Nanobody variants against plant ENY2

Target, the flowering-plant transcription and mRNA export factor ENY2: MKHSVNRPPTPDGAEDQGNEPILQEIINIKLIESGEKERLMEMLRERLIECGWKDEMKALCRAYVKKKGRNNVTVDDLVHLITPKGRASVPDSVKAELLQRIRSFLTSAAL

Starting nanobody: QVQLQESGGGLVQAGGSLRLSCTASGRTFSRYGMGWFRQAPGKEREFVATVLKITGFTDYADSVKGRFTISRDNAKNTVYLQMNSLKPEDTAVYYCAAFRGPDGYDVDSQDYWGQGTQVTVSS

Here is the predicted structure of the unmutated complex.
Amino acid sequence: MKHSVNRPPTPDGAEDQGNEPILQEIINIKLIESGEKERLMEMLRERLIECGWKDEMKALCRAYVKKKGRNNVTVDDLVHLITPKGRASVPDSVKAELLQRIRSFLTSAAL
Amino acid sequence: QVQLQESGGGLVQAGGSLRLSCTASGRTFSRYGMGWFRQAPGKEREFVATVLKITGFTDYADSVKGRFTISRDNAKNTVYLQMNSLKPEDTAVYYCAAFRGPDGYDVDSQDYWGQGTQVTVSS
């Protein structure tokens, strides 16, 4: 695109960041339409089960219910507890595999 | 196959401290959650403490919370139980256990057990 030639680089990274949300949406749509998003989600689920991540999330939930009492805990409470802890505890090897699969998809799709 | 060996048990006065160690032989220690259980004479084996393998989350039975601390050293294939402010009711055989399943609290969900080490707390 000849606009990149006409758009001098700046030290502050002032390039149009408004295109990143649009590009992310395009990539997401392509992942969905190709079925690759579903395959990535299944791979992620399998790796998290294999490494014991799911079992540890269950253990965290059980500890919370025991501490608060069964009658004082809602599903929303458990989701609130687990979401940040679950995200933070995804093993680096699983993240790396996911990123590599996404990178390979983008390369093959000439994105 | 994992083999677990406890050490550090003994006789101690009430209010005293004791540190238990459990060393695993085998190549997959880091793939297991670890825990301590205990069994007093005439009673069923009960949960004492657990430490998870991925998050490092620890939890304790209410009767020992604030007095006992579990920790693990994956480089040494060892799990520890630091027991402070010991009471006569802490007298029991203490067992190290390893699990891969979803429940580190349940006696029936442990994959491997040690032989046990006696802790006796005199008044």

The site is mostly helical, running from Cys51 to Ala63 of the target, with Lys85, Ser89 and Pro91 nearby. The nanobody meets it through its CDR2 and CDR3 loops. Numbering is sequential along each chain, and every swap is in the nanobody. All structures and outcomes here are model predictions, not experimental measurements.

1. The first round combines I54T, R100Y and Y105E. In CDR2, Ile54 rests against target Cys51, Gly52, Trp53 and Glu56. In CDR3, Arg100 has no lasting contact, and Tyr105 grazes target Ala59 and Ala63. Predicted binding is weaker, and the model finds no reliable placement. Polar threonine may suit the surface around Trp53 poorly.

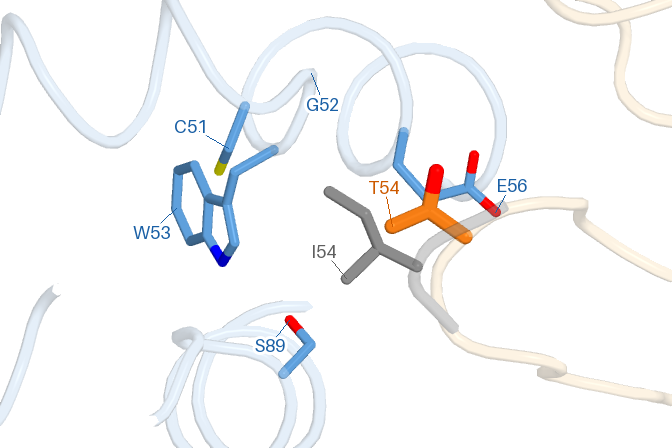
I54T beside target Cys51, Gly52, Trp53 and Glu56, with the old side chain gray, the new one orange and target residues blue. Each close-up shows one of several predicted models, with close polar atoms joined by dashes; the text counts only contacts that most of the models share.

2. I54Q and T55N alter neighbors that both hydrogen-bond to target Glu56 through their backbones, with Thr55 adding a side-chain bond. The modelled interaction gets much weaker, leaving no dependable pose. The amides probably reproduce neither isoleucine's nonpolar packing nor threonine's hydroxyl geometry.

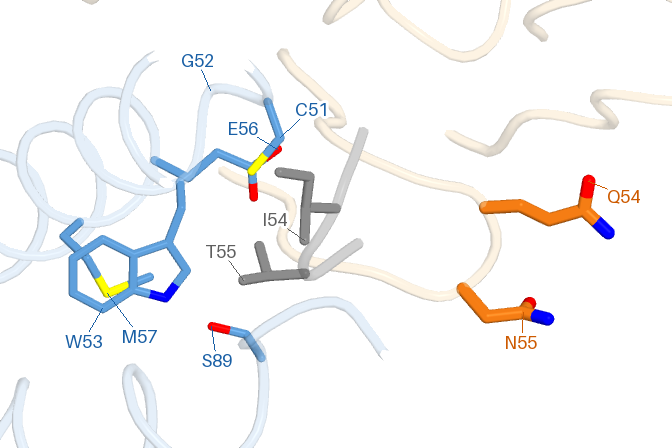
I54Q and T55N, overlaid on the earlier pose, near target Trp53 and Glu56.

3. I54Y, G101Y and D103W introduce three aromatics. Ile54 lies against target Trp53, Gly101 brushes target Asp55, and Asp103 forms a salt bridge with target Arg62. The variant ranks far lower and cannot be placed reliably. Crowding and the missing charge are both plausible causes.

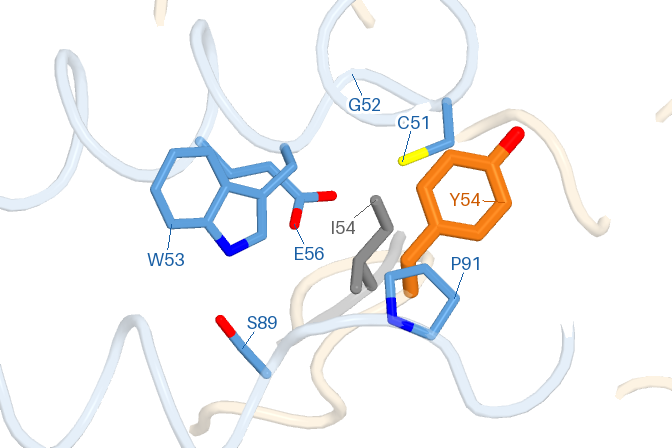
I54Y near target Cys51, Trp53 and Glu56.

4. L52V and F57E change CDR2, where Leu52 leans on target Glu56 and Phe57 covers target Leu60 and Ala63. The pair is predicted to be highly damaging, with no clear docking. Valine has less reach, and glutamate would bring charge to a nonpolar patch.

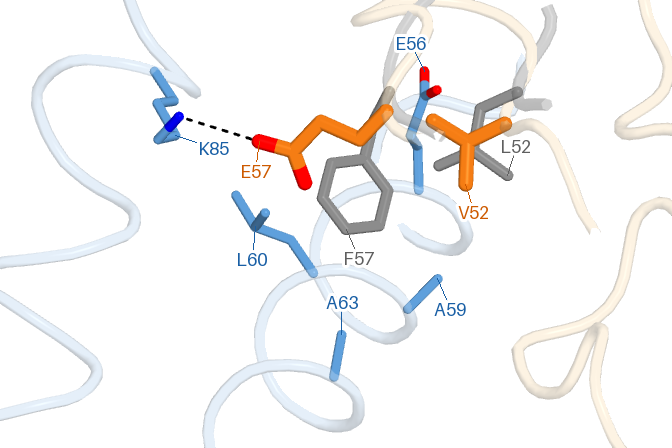
F57E and L52V with target Glu56, Leu60 and Ala63.

5. T55S removes a methyl group from a hydrogen-bond partner of target Glu56, while P102I replaces the CDR3 proline resting on target Asp55. Predicted binding is much weaker, and the pose is uncertain. Serine keeps the hydroxyl, so the methyl may matter, or isoleucine may fit CDR3 badly.

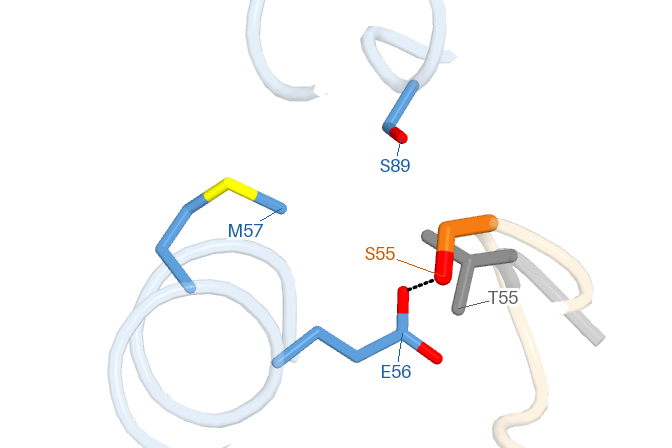
T55S near target Glu56, Met57 and Ser89.

6. This round makes L52M, G101M and Y105G. Leu52 touches target Glu56, while Gly101 and Tyr105 only skim the target. The swaps are predicted to be tolerated, with no real gain, and the working design stays unchanged. In a shifted pose, Met52 meets target Ala59 and Leu60, Met101 meets target Lys58, and Gly105 has no lasting contact. Nanobody Arg31 pairs with target Asp55, and framework Phe37 and Phe47 reach target Lys66 and Lys67. These gains apparently offset the lost Asp103 salt bridge and the lost packing of Ile54 on target Cys51 and Pro102 on Asp55.

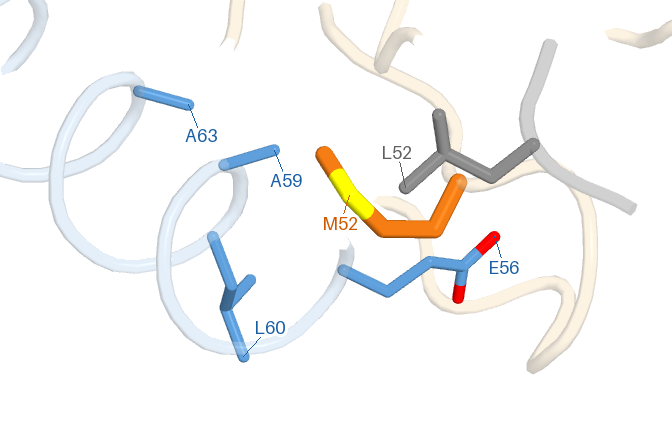
L52M with target Glu56, Ala59 and Leu60.

7. L52S, D103L and Y105P replace the leucine on target Glu56, the aspartate paired with target Arg62 and the lightly touching tyrosine. The design ranks far lower, without a credible pose. Serine offers little packing surface, leucine cannot form a salt bridge, and proline may distort CDR3.

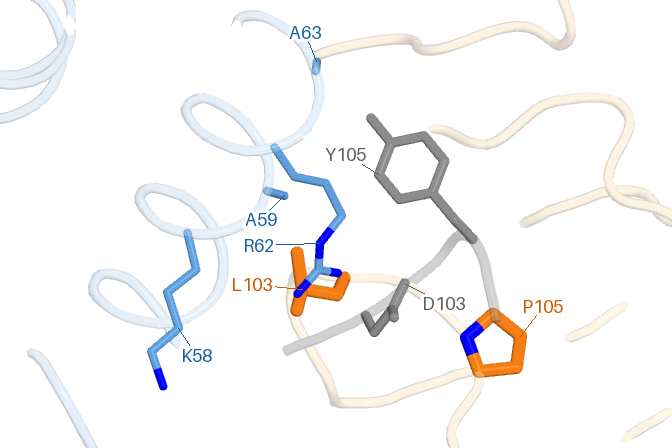
D103L and Y105P, overlaid on the earlier pose, near target Ala59, Arg62 and Ala63.

8. K53F, T55R and R100N come next. Lys53 hydrogen-bonds to the backbone of target Cys51, Thr55 bonds to target Glu56, and Arg100 has no regular partner. The modelled interaction gets weaker, and no placement is convincing. Although arginine complements glutamate in charge, it may be too long to substitute for threonine.

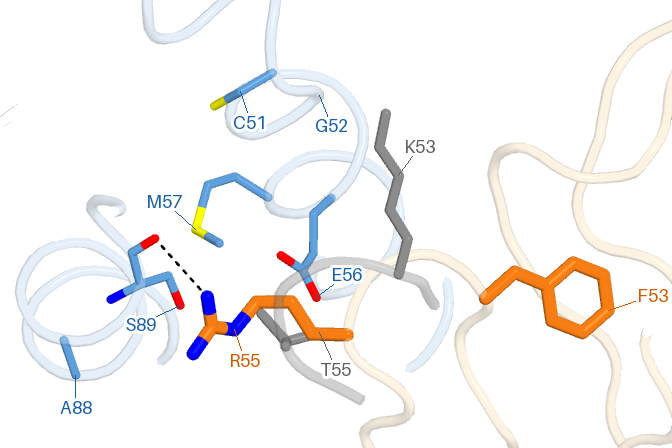
T55R and K53F near target Cys51 and Glu56.

9. F57A and Y105N remove the ring covering target Leu60 and Ala63 and the ring grazing Ala59 and Ala63. Predicted binding is far weaker, with no settled pose. Since glycine at 105 was tolerated in round 6, lost nonpolar bulk at 57 is the likelier cause.

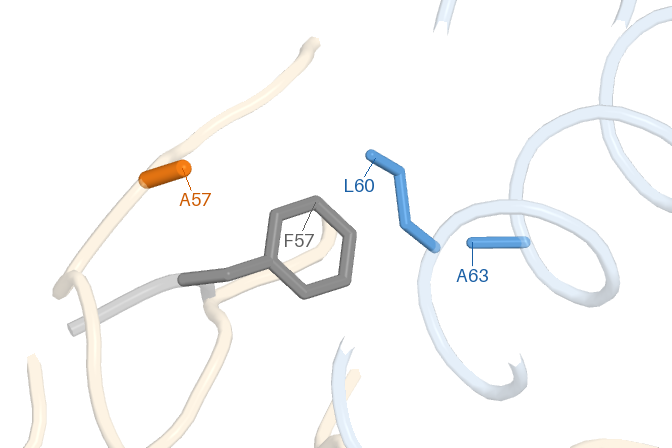
F57A facing target Leu60 and Ala63.

10. K53L, F57I and Y105F replace the lysine bonded to target Cys51, the phenylalanine on target Leu60 and the tyrosine near target Ala63. The variant ranks about level and is not carried forward. The pose shifts: Leu53 keeps only the backbone bond to target Glu56, Ile57 contacts target Leu60, Lys85 and Ser89, and Phe105 rests on Ala63. Nanobody Asp59 gains a salt bridge to target Lys67, while Pro102 leaves target Asp55. A sizeable nonpolar side chain thus seems sufficient at 57, even without a ring.

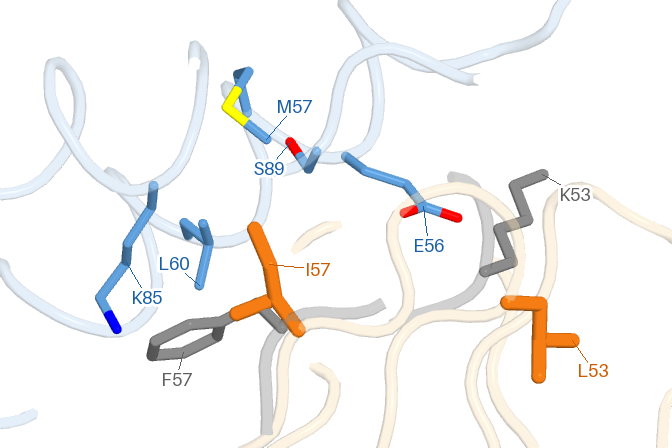
F57I and K53L near target Glu56, Leu60, Lys85 and Ser89, with the old binder overlaid on the new pose.

11. I54V shortens the side chain against target Cys51 and Trp53, and D59S removes a CDR2 charge that only brushes target Ala63. The pair is predicted to be damaging and yields no trustworthy pose. Valine remains nonpolar, so size may also count at 54, though D59S could contribute.

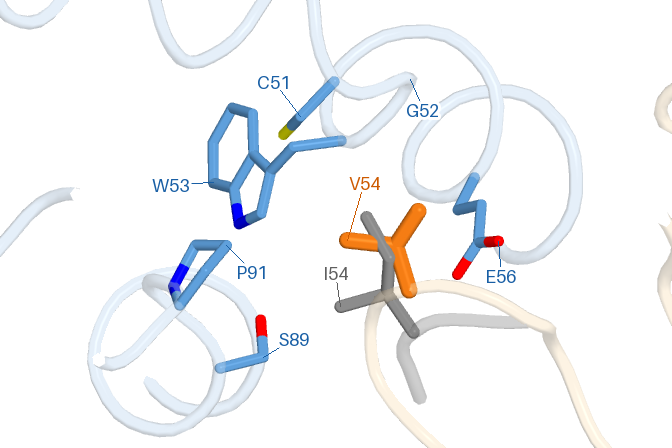
I54V near target Cys51, Trp53 and Glu56.

12. T55E and G101F alter the threonine bonded to target Glu56 and the glycine beside target Asp55. The modelled interaction gets much weaker, and the docking is unresolved. The new glutamate would probably repel Glu56, while a rigid ring may fit at 101 less easily than flexible methionine.

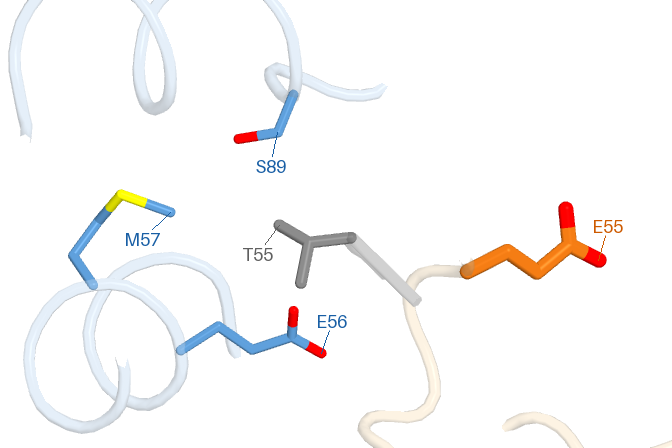
T55E, overlaid on the earlier pose, near target Glu56 and Met57.

13. R100A and Y105V change two CDR3 residues, one without a lasting contact and one grazing target Ala59 and Ala63. The variant ranks far lower and has no reliable placement. The contacts do not explain this, although Arg100 might support the loop's shape.

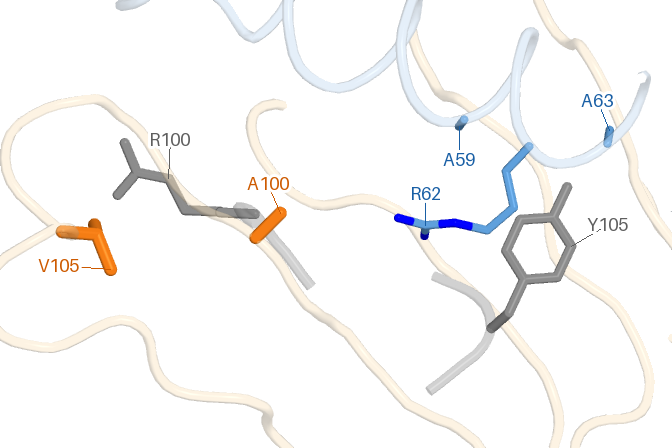
R100A and Y105V, overlaid on the earlier pose, near target Ala59, Arg62 and Ala63.

14. G33P changes a CDR1 glycine with no regular partner, and I54L moves the branch of the side chain lying on target Cys51, Gly52, Trp53 and Glu56. Predicted binding is stronger, and this becomes the working design. Leu54 keeps the Trp53 and Glu56 contacts and the backbone bond, while Pro33 just reaches Glu56. Nanobody Gly101 gains a backbone hydrogen bond to target Asp55, and Pro102 now meets target Lys58. Leucine may seat better, or proline may steady the loops; their effects cannot be separated.

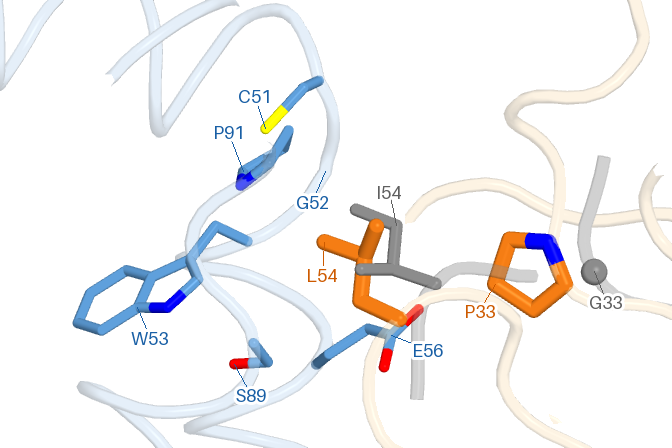
I54L and G33P with target Cys51, Trp53 and Glu56.

15. L52F, L54R and T55I act on the updated design, where Leu52 touches target Glu56 and Leu60, Leu54 lies on target Trp53, and Thr55 bonds to Glu56. The set is predicted to be severely damaging, with no clear pose. Phenylalanine may crowd the helix, arginine puts charge in a packing position, and isoleucine lacks the hydroxyl.

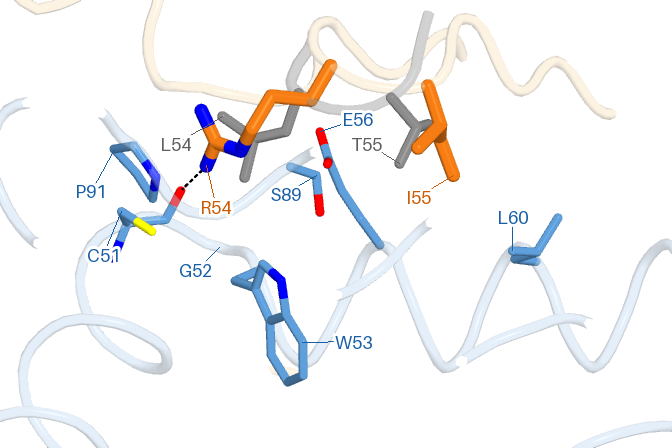
L54R and T55I near target Trp53, Glu56 and Leu60.

16. L52N, L54S and G101P replace both leucines flanking target Glu56 and the glycine bonded to target Asp55. Predicted binding is much weaker, and the nanobody cannot be placed with confidence. The polar pair probably sacrifices packing, and proline both restricts the backbone and removes its amide hydrogen.

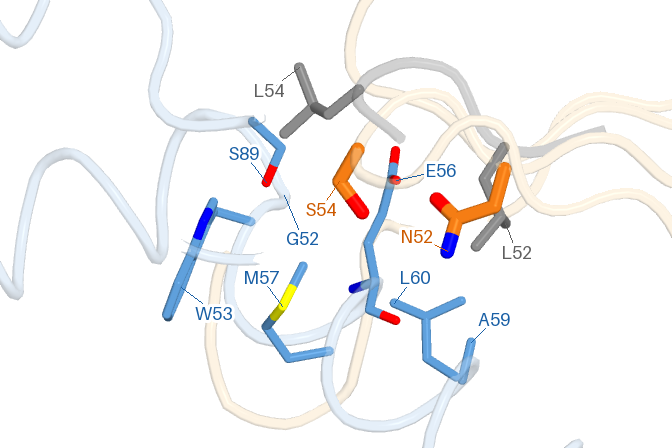
L54S and L52N, overlaid on the earlier pose, near target Trp53, Glu56 and Leu60.

17. This round makes R31D, P102A and G104Y. In CDR1, Arg31 hydrogen-bonds to the backbone of target Glu50. Pro102 lies on target Lys58 and Arg62, and Gly104 has no lasting contact. The combination is predicted to be advantageous and becomes the working design. Asp31 has no stable partner, but Ala102 adds target Ala59 to its contacts, Tyr104 also covers Ala59, and Leu54 reaches target Cys51. Closer packing around the small Ala59 plausibly outweighs the lost bond, though no swap is isolated.

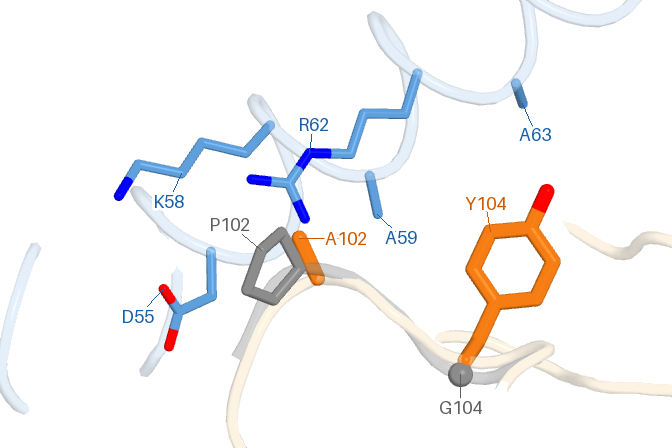
P102A and G104Y with target Lys58, Ala59 and Arg62.

18. L52V shortens the leucine on target Glu56, and D103N neutralizes the partner of target Arg62. The modelled interaction gets much weaker, without a dependable pose, so the working design stands. Asparagine keeps aspartate's shape, which points to charge, but L52V also featured in the large drop of round 4.

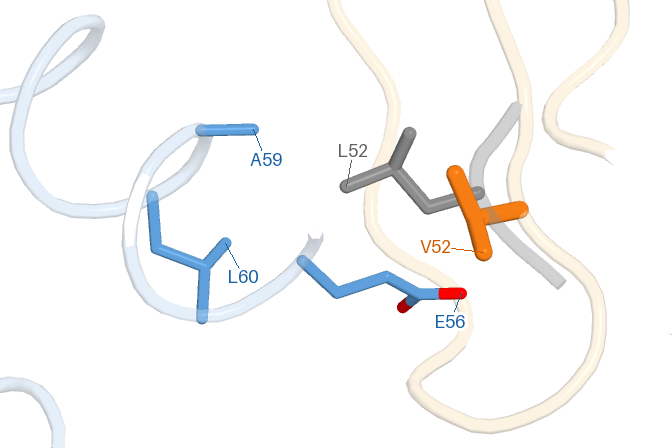
L52V, overlaid on the earlier pose, near target Glu56, Ala59 and Leu60.

The best design is that of round 17, carrying R31D, G33P, I54L, P102A and G104Y. It ranks far higher than the start, and its predicted interface is of moderate confidence.

Final nanobody: QVQLQESGGGLVQAGGSLRLSCTASGRTFSDYPMGWFRQAPGKEREFVATVLKLTGFTDYADSVKGRFTISRDNAKNTVYLQMNSLKPEDTAVYYCAAFRGADYYDVDSQDYWGQGTQVTVSS

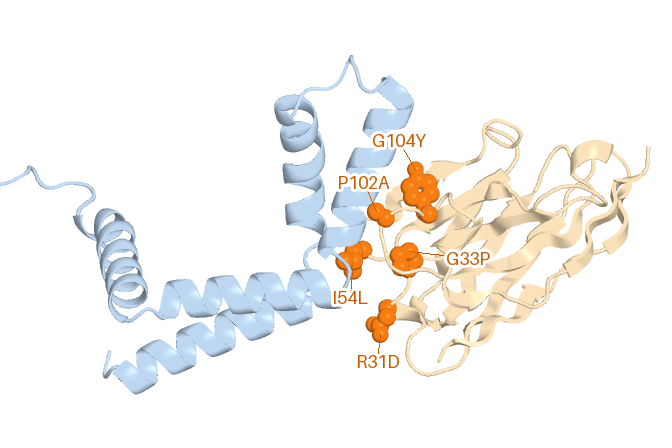
The final complex, with the target pale blue, the nanobody pale orange and the changed side chains as orange spheres.

The predictions favor a CDR2 that surrounds target Glu56, with backbone hydrogen bonds from positions 53 to 55 and a side-chain bond from Thr55. Nonpolar residues flank these bonds: leucine at 52 (methionine is tolerated), leucine at 54 against target Cys51 and Trp53, and phenylalanine at 57 over target Leu60 (isoleucine is tolerated). In CDR3, they favor Gly101 bonded to target Asp55, a small residue at 102 and tyrosine at 104 around target Ala59, and Asp103 opposite target Arg62.

The predictions disfavor shortened or polar side chains at 52, 54 and 57, aromatics at 52, 54 and 101, and replacement of Thr55, Arg100 or Asp103. Because every round combines swaps, each preference at a single position remains an inference.